Mutations in a nanobody against a Tremellomycetes NAD(P)-binding domain-containing protein

Target sequence: MSKTFLVFGGGGKVARHFARLAVMEGHEVVSVVRNDDHSADLKALGAQPAIASLEEITVPSLTSLLTQHSPDSVVFSAGAGGKGPQSRTRAVDYEGAVKVFDAMENANVKRLLYVGASDVRDTTKEAPEWYTEESKSKSDSAWKSMPDYMKAKYDAELELHSRKALEYTVLRPGWLTLEPAGGVELGKTQIGNTSRELVAQVLLACAQEPGTAGLTFDVLDGQGTIQDELNKVVQGKIDAWTG

Starting nanobody, numbered sequentially along the chain: QVQLQESGGGLVQAGGSLRLSCAASGSIVRLSPMGWYRQAPGKEREFVAGISFLGFTDYADSVKGRFTISRDNAKNTVYLQMNSLKPEDTAVYYCAVDAPIYDRSSGRYIGRKTYWGQGTQVTVSS

All structures and binding effects described here are computed estimates, and none has been tested by experiment.

Mutant 1. What do I28L in CDR1 and S52D in CDR2 do to the starting nanobody? Result: Computed binding goes down, so the starting design remains the parent. Its Ile28 rests against the target's Met24, and its Ser52 grazes the target's Glu25. The mutant cannot be placed reliably. An aspartate beside Glu25 may bring charge repulsion, but the reshaped side chain at 28 could also be responsible.

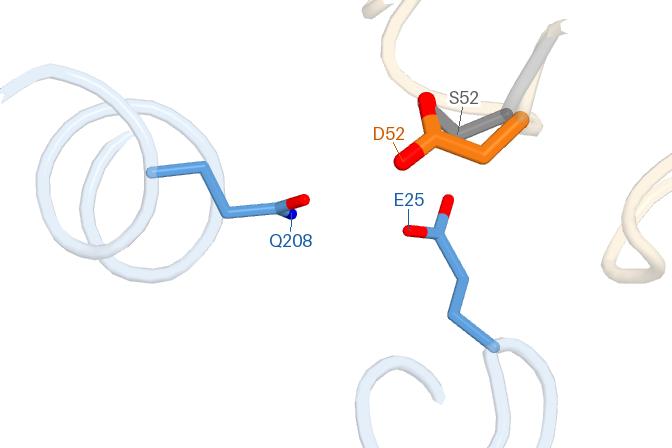
S52D near the target's Glu25 and Gln208, with the mutant laid onto the parent's pose (old side chain gray, new one orange, target residues blue). Only one of the repeated predictions is pictured each time, with dashes for its possible hydrogen bonds; the text goes by what most predictions agree on, which may be fewer bonds.

Mutant 2. How does the parent respond to L31Y in CDR1 with L54V in CDR2? Result: Computed binding stays about level, and neither mutation is kept. The parent's Leu31 lies against the target's Leu21 and Met24, while Leu54 covers the target's helical residues Gln201, Leu204 and Ala205. The mutant's pose is uncertain, so the tie is weak evidence that either site accepts a change in size.

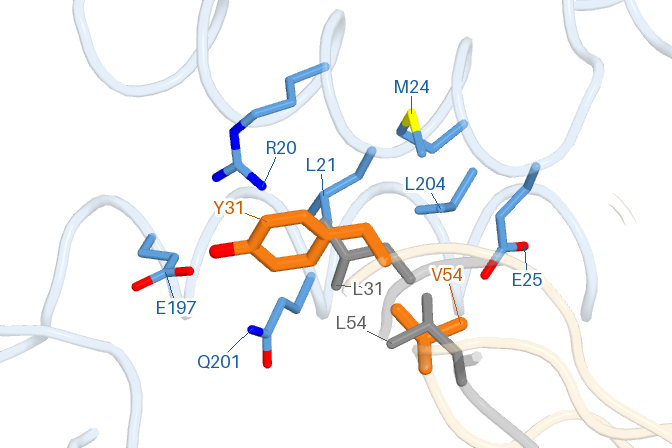
L54V and L31Y, with target residues including Leu21, Met24, Gln201 and Leu204.

Mutant 3. What follows from R108Y in CDR3? Result: There is no appreciable change in computed binding, and the parent stays. The nanobody's Arg108 puts a positive charge near the target's Lys43. Tyrosine removes that pairing, lies against the lysine and hydrogen-bonds to it. The chemistry looks more suitable, but these contacts do not explain the lack of a gain.

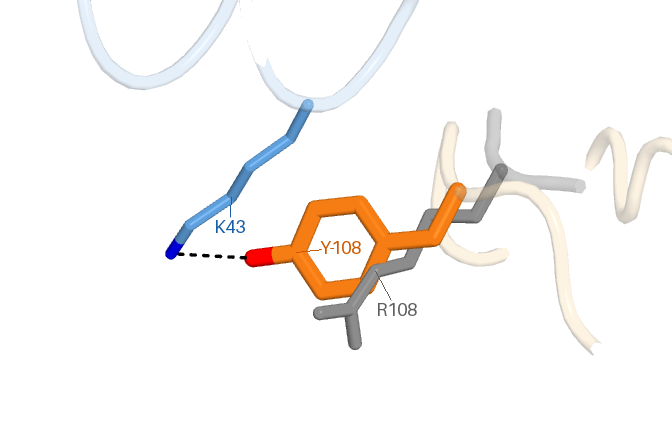
R108Y beside the target's Lys43.

Mutant 4. What is the effect of F53L in CDR2? Result: Computed binding goes down, and Phe53 is retained. In the parent, its ring meets the target's Leu21 and its backbone hydrogen-bonds to the target's Glu25. The leucine mutant has no dependable pose. Since both side chains are nonpolar, the size or flat shape of the ring probably matters here.

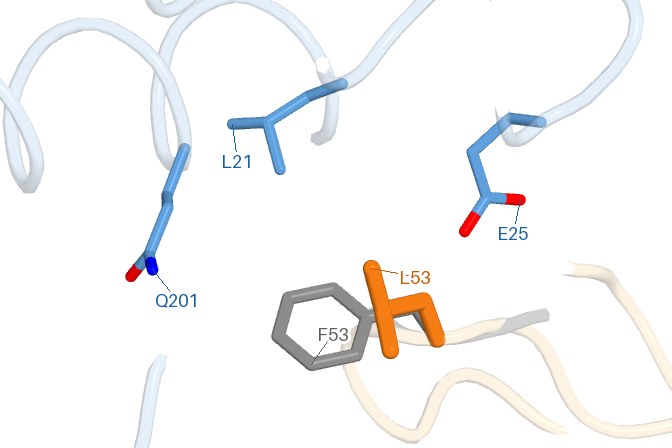
F53L with the target's Leu21, Glu25 and Gln201.

Mutant 5. What happens when CDR3 takes both G107A and Y109S? Result: The pair sends computed binding down and is discarded. The parent's Gly107 only brushes the target's Lys43 and Ala44, whereas Tyr109 spreads over the target's Ala44, Leu45 and Gly46, where a helix gives way to a loop. Serine could cover little of that surface, but with two mutations and an unresolved pose, the cause remains open.

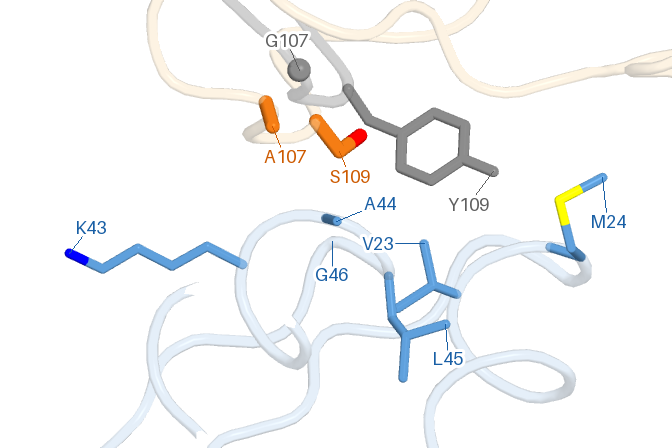
Y109S and G107A, with target residues including Lys43, Ala44, Leu45 and Gly46.

Mutant 6. How does G107A fare alone? Result: Computed binding goes up, and this mutant becomes the parent. The nanobody's Ala107 makes only a glancing contact with the target's Ala44, so contacts do not account for the gain. Alanine may restrict the loop's flexibility. The comparison also points to Y109S as the harmful mutation in mutant 5.

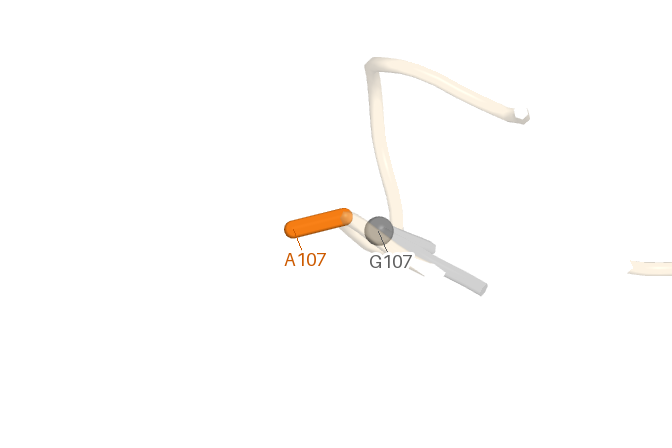
G107A, with no target residue close enough to be drawn.

Mutant 7. What does Y109T in CDR3 do to this parent? Result: Computed binding goes down sharply, and the mutation is dropped. The parent's Tyr109 lies over the target's Leu45 and Gly46, and with threonine the complex cannot be modeled with confidence. A short, branched side chain may be a poor substitute for the ring in this arrangement of the loop.

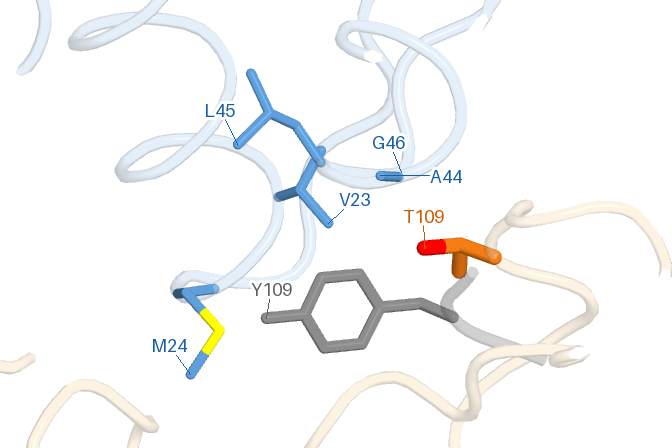
Y109T with the target's Val23, Met24, Ala44, Leu45 and Gly46.

Mutant 8. What comes of L31E in CDR1? Result: Computed binding goes up by a wide margin, making this the new parent. Like the leucine before it, the nanobody's Glu31 rests against the target's Leu21 and Met24, and it adds a salt bridge to Arg20 on the same helix. Elsewhere, the nanobody's Leu54 gains a backbone hydrogen bond to the target's Gln227. Glutamate's methylene groups seem to preserve the nonpolar contact while its charged tip pairs with arginine, apparently outweighing the like charge of the target's nearby Glu197.

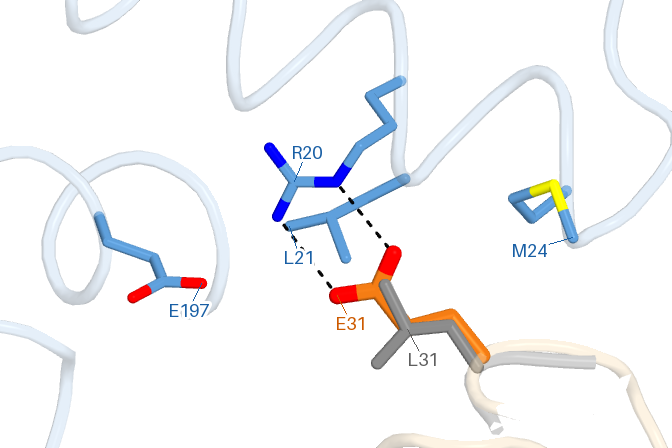
L31E among the target's Arg20, Leu21, Met24 and Glu197.

Mutant 9. How do S52G in CDR2 and R112H in CDR3 act together? Result: A steep drop in computed binding leaves the parent in place. Its Ser52 has little contact with the target's Glu25, but Arg112 hydrogen-bonds to the backbone of the target's Val23 and Met24 and lies against Gly26. Arginine suits the carbonyl groups exposed at a helix end, and histidine may be too short to reach them. Glycine could also loosen CDR2, and the mutant's unreliable pose cannot settle the matter.

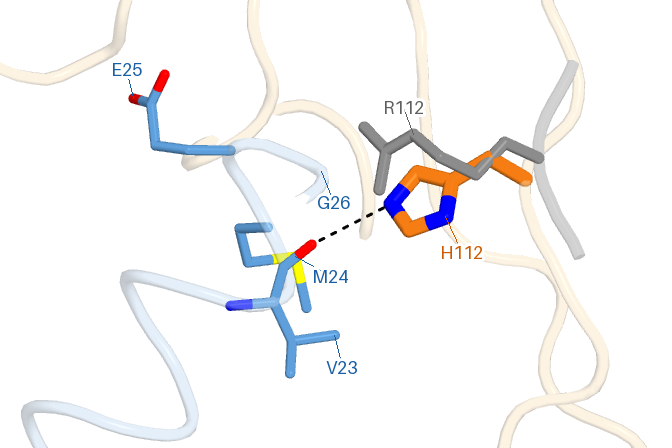
R112H near the target's Val23, Met24, Glu25 and Gly26.

Mutant 10. What is the outcome of Y109N in CDR3? Result: Computed binding is essentially unchanged, and tyrosine stays. In this parent, Tyr109 only skims the target's Met24, Ala44 and Leu45, and asparagine is just as lightly engaged with the target's Val23 and Gly46. The ring may have less to lose here than it did in mutant 7, so an aromatic residue is not always required.

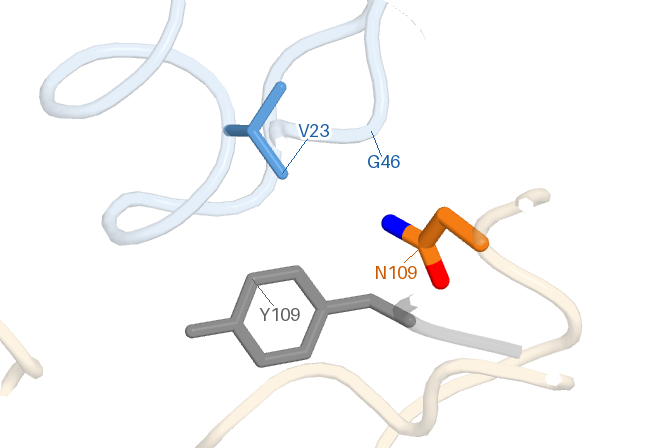
Y109N near the target's Val23 and Gly46, with the parent laid onto the mutant's pose.

Mutant 11. What does E31R in CDR1 do? Result: Computed binding goes down heavily, so Glu31 is kept. The mutant has no trustworthy pose, but the nanobody's arginine would replace the salt bridge to the target's Arg20 with a meeting of positive charges. Together with mutant 8, this suggests that position 31 responds more to the target's Arg20 than to its Glu197.

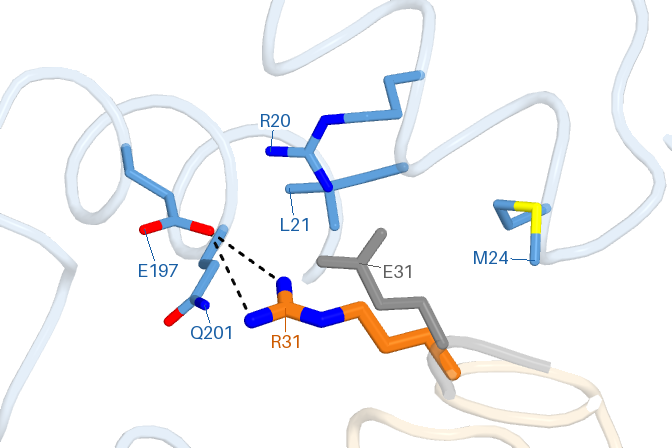
E31R with target residues including Arg20, Leu21, Met24 and Glu197.

Mutant 12. How does V29T in CDR1 combine with R108Y in CDR3? Result: Computed binding goes up, and both mutations pass into the parent. The nanobody's position 29 makes no consistent contact with either side chain. Arg108 only grazed the target's Lys43, whereas Tyr108 settles against Lys43 and Ala44, and the neighboring Tyr109 gains contact with the target's Gly46. Broader coverage is a plausible explanation, but R108Y alone was neutral in an earlier parent, so neither mutation can take the credit.

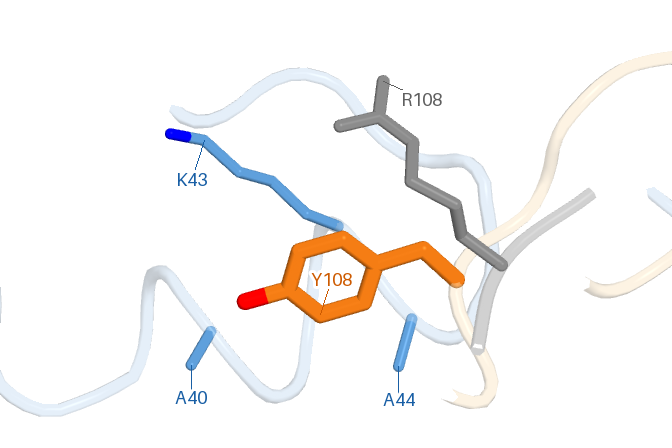
R108Y beside the target's Ala40, Lys43 and Ala44.

Mutant 13. What happens with P100R in CDR3? Result: Computed binding goes down a long way, and the parent keeps its proline. Pro100 sits against the target's Met24, while arginine touches both Val23 and Met24. The contacts alone do not explain the loss. Proline may hold the loop in a useful shape, or a long, charged side chain may suit this nonpolar spot poorly.

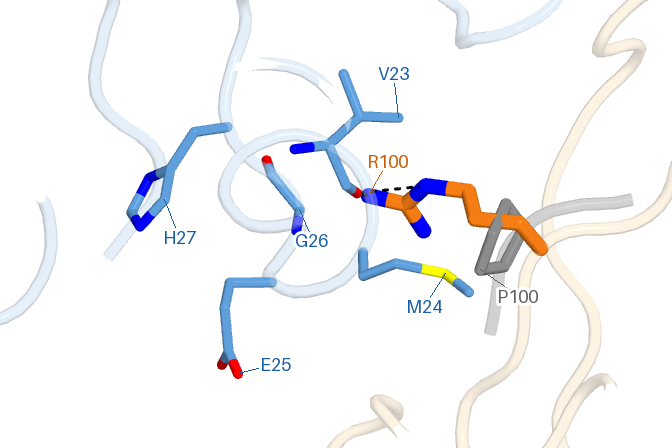
P100R with target residues including Val23, Met24 and Glu25.

Mutant 14. What do G55L in CDR2 and Y102F in CDR3 bring? Result: Computed binding holds roughly steady, and neither is carried forward. The nanobody's position 55 stays at the fringe of the target's Gln227 despite the added bulk. Its Tyr102 lightly touches the target's Met24, Ala44 and Leu45, and phenylalanine sits more firmly against the last two. That closer fit yields no net benefit in this pair.

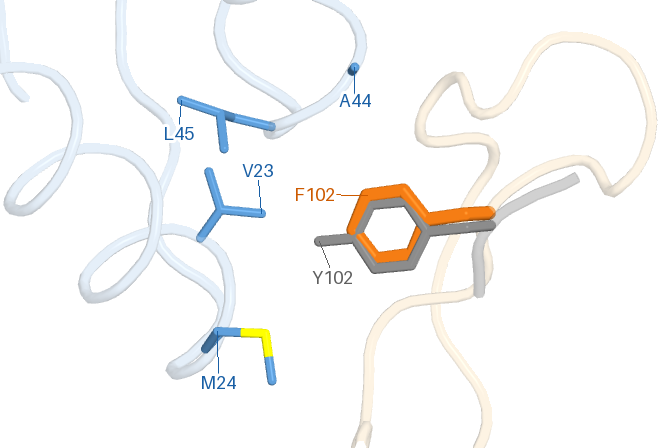
Y102F with the target's Val23, Met24, Ala44 and Leu45.

Mutant 15. What is the effect of S52V in CDR2 with Y109F in CDR3? Result: The pair takes computed binding far down and is set aside. The nanobody's Val52 presses against the target's Glu25, which serine only grazed, and Phe53 loses its backbone hydrogen bond to that glutamate. Phe109 keeps tyrosine's contacts with the target's Val23 and Gly46. Each mutation removes a hydroxyl and either could matter, though a wholly nonpolar group against a carboxylate is a reasonable suspect.

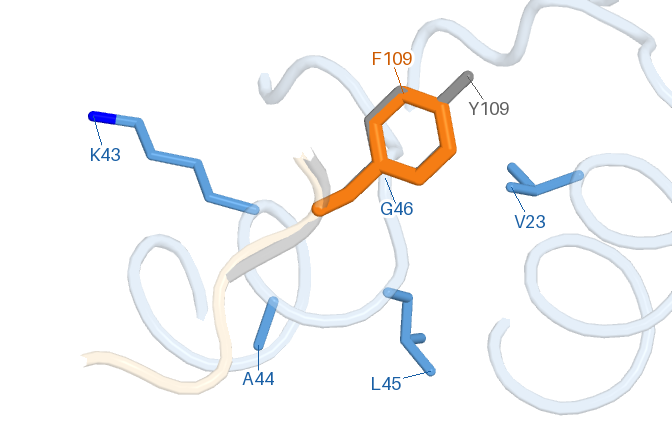
Y109F with target residues including Val23, Leu45 and Gly46.

Mutant 16. How does the parent fare with S52T in CDR2 and A107G in CDR3? Result: Computed binding goes up, and both mutations are kept. The nanobody's Thr52 fits more closely than serine against the target's Glu25, while position 107 still only brushes the target's Ala44. The gain comes although Phe53 loses its hydrogen bond to Glu25 and Tyr109 its contact with the target's Gly46, so that bond's loss alone is unlikely to explain mutant 15. Threonine has valine's shape plus a hydroxyl, which may suit glutamate better, but its effect is not separated from the return to glycine.

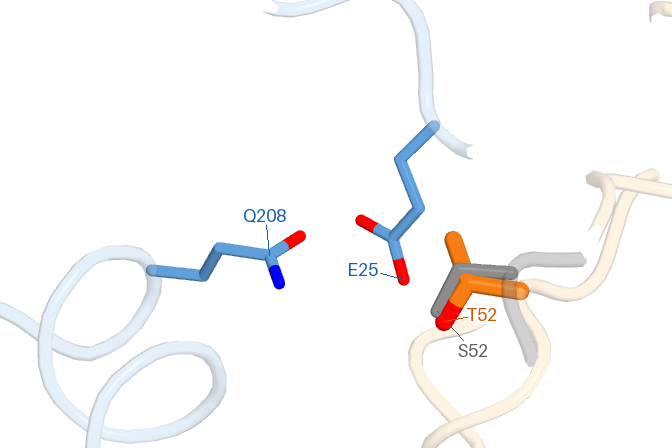
S52T near the target's Glu25 and Gln208.

Mutant 16 is the best design overall, with a confidently modeled interface and computed binding far above that of the start. It carries V29T, L31E, S52T and R108Y.

Final sequence: QVQLQESGGGLVQAGGSLRLSCAASGSITRESPMGWYRQAPGKEREFVAGITFLGFTDYADSVKGRFTISRDNAKNTVYLQMNSLKPEDTAVYYCAVDAPIYDRSSGYYIGRKTYWGQGTQVTVSS

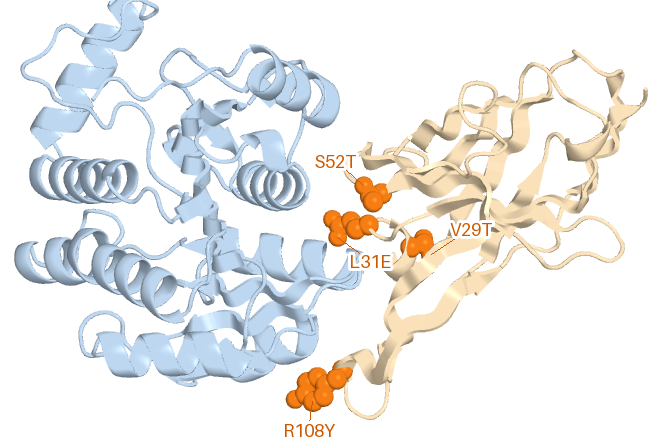
The whole final complex, with the target pale blue, the nanobody pale orange and the side chains that differ from the start as orange spheres.

The predictions favor a nanobody that surrounds the target's helix from Arg20 to Glu25. The clearest gain comes from glutamate at nanobody position 31, which pairs with the target's Arg20 while covering Leu21 and Met24. Along the same helix, the favored nanobody residues are an aromatic Phe53 against Leu21, a compact Pro100 against Met24, Pro33 and a small hydroxyl-bearing residue at 52 beside Glu25, and Arg112 to bond with the backbone at the helix end. The evidence for 52 and 112 comes from paired mutations, and position 33 was never varied.

On one flank, the nanobody's nonpolar Leu54 and Phe56 cover the target's Gln201, Leu204, Ala205 and Gln208. On the other, its Tyr108 lies against the target's Lys43 and Ala44, and its Tyr109 against Val23, Met24 and Leu45, although asparagine is tolerated at 109 in one parent.

In the nanobody, the predictions argue against arginine at 31 or 100, leucine at 53, and threonine or probably serine at 109. Aspartate, glycine and valine at 52, like histidine at 112, are suspect, but each appears only alongside a second mutation.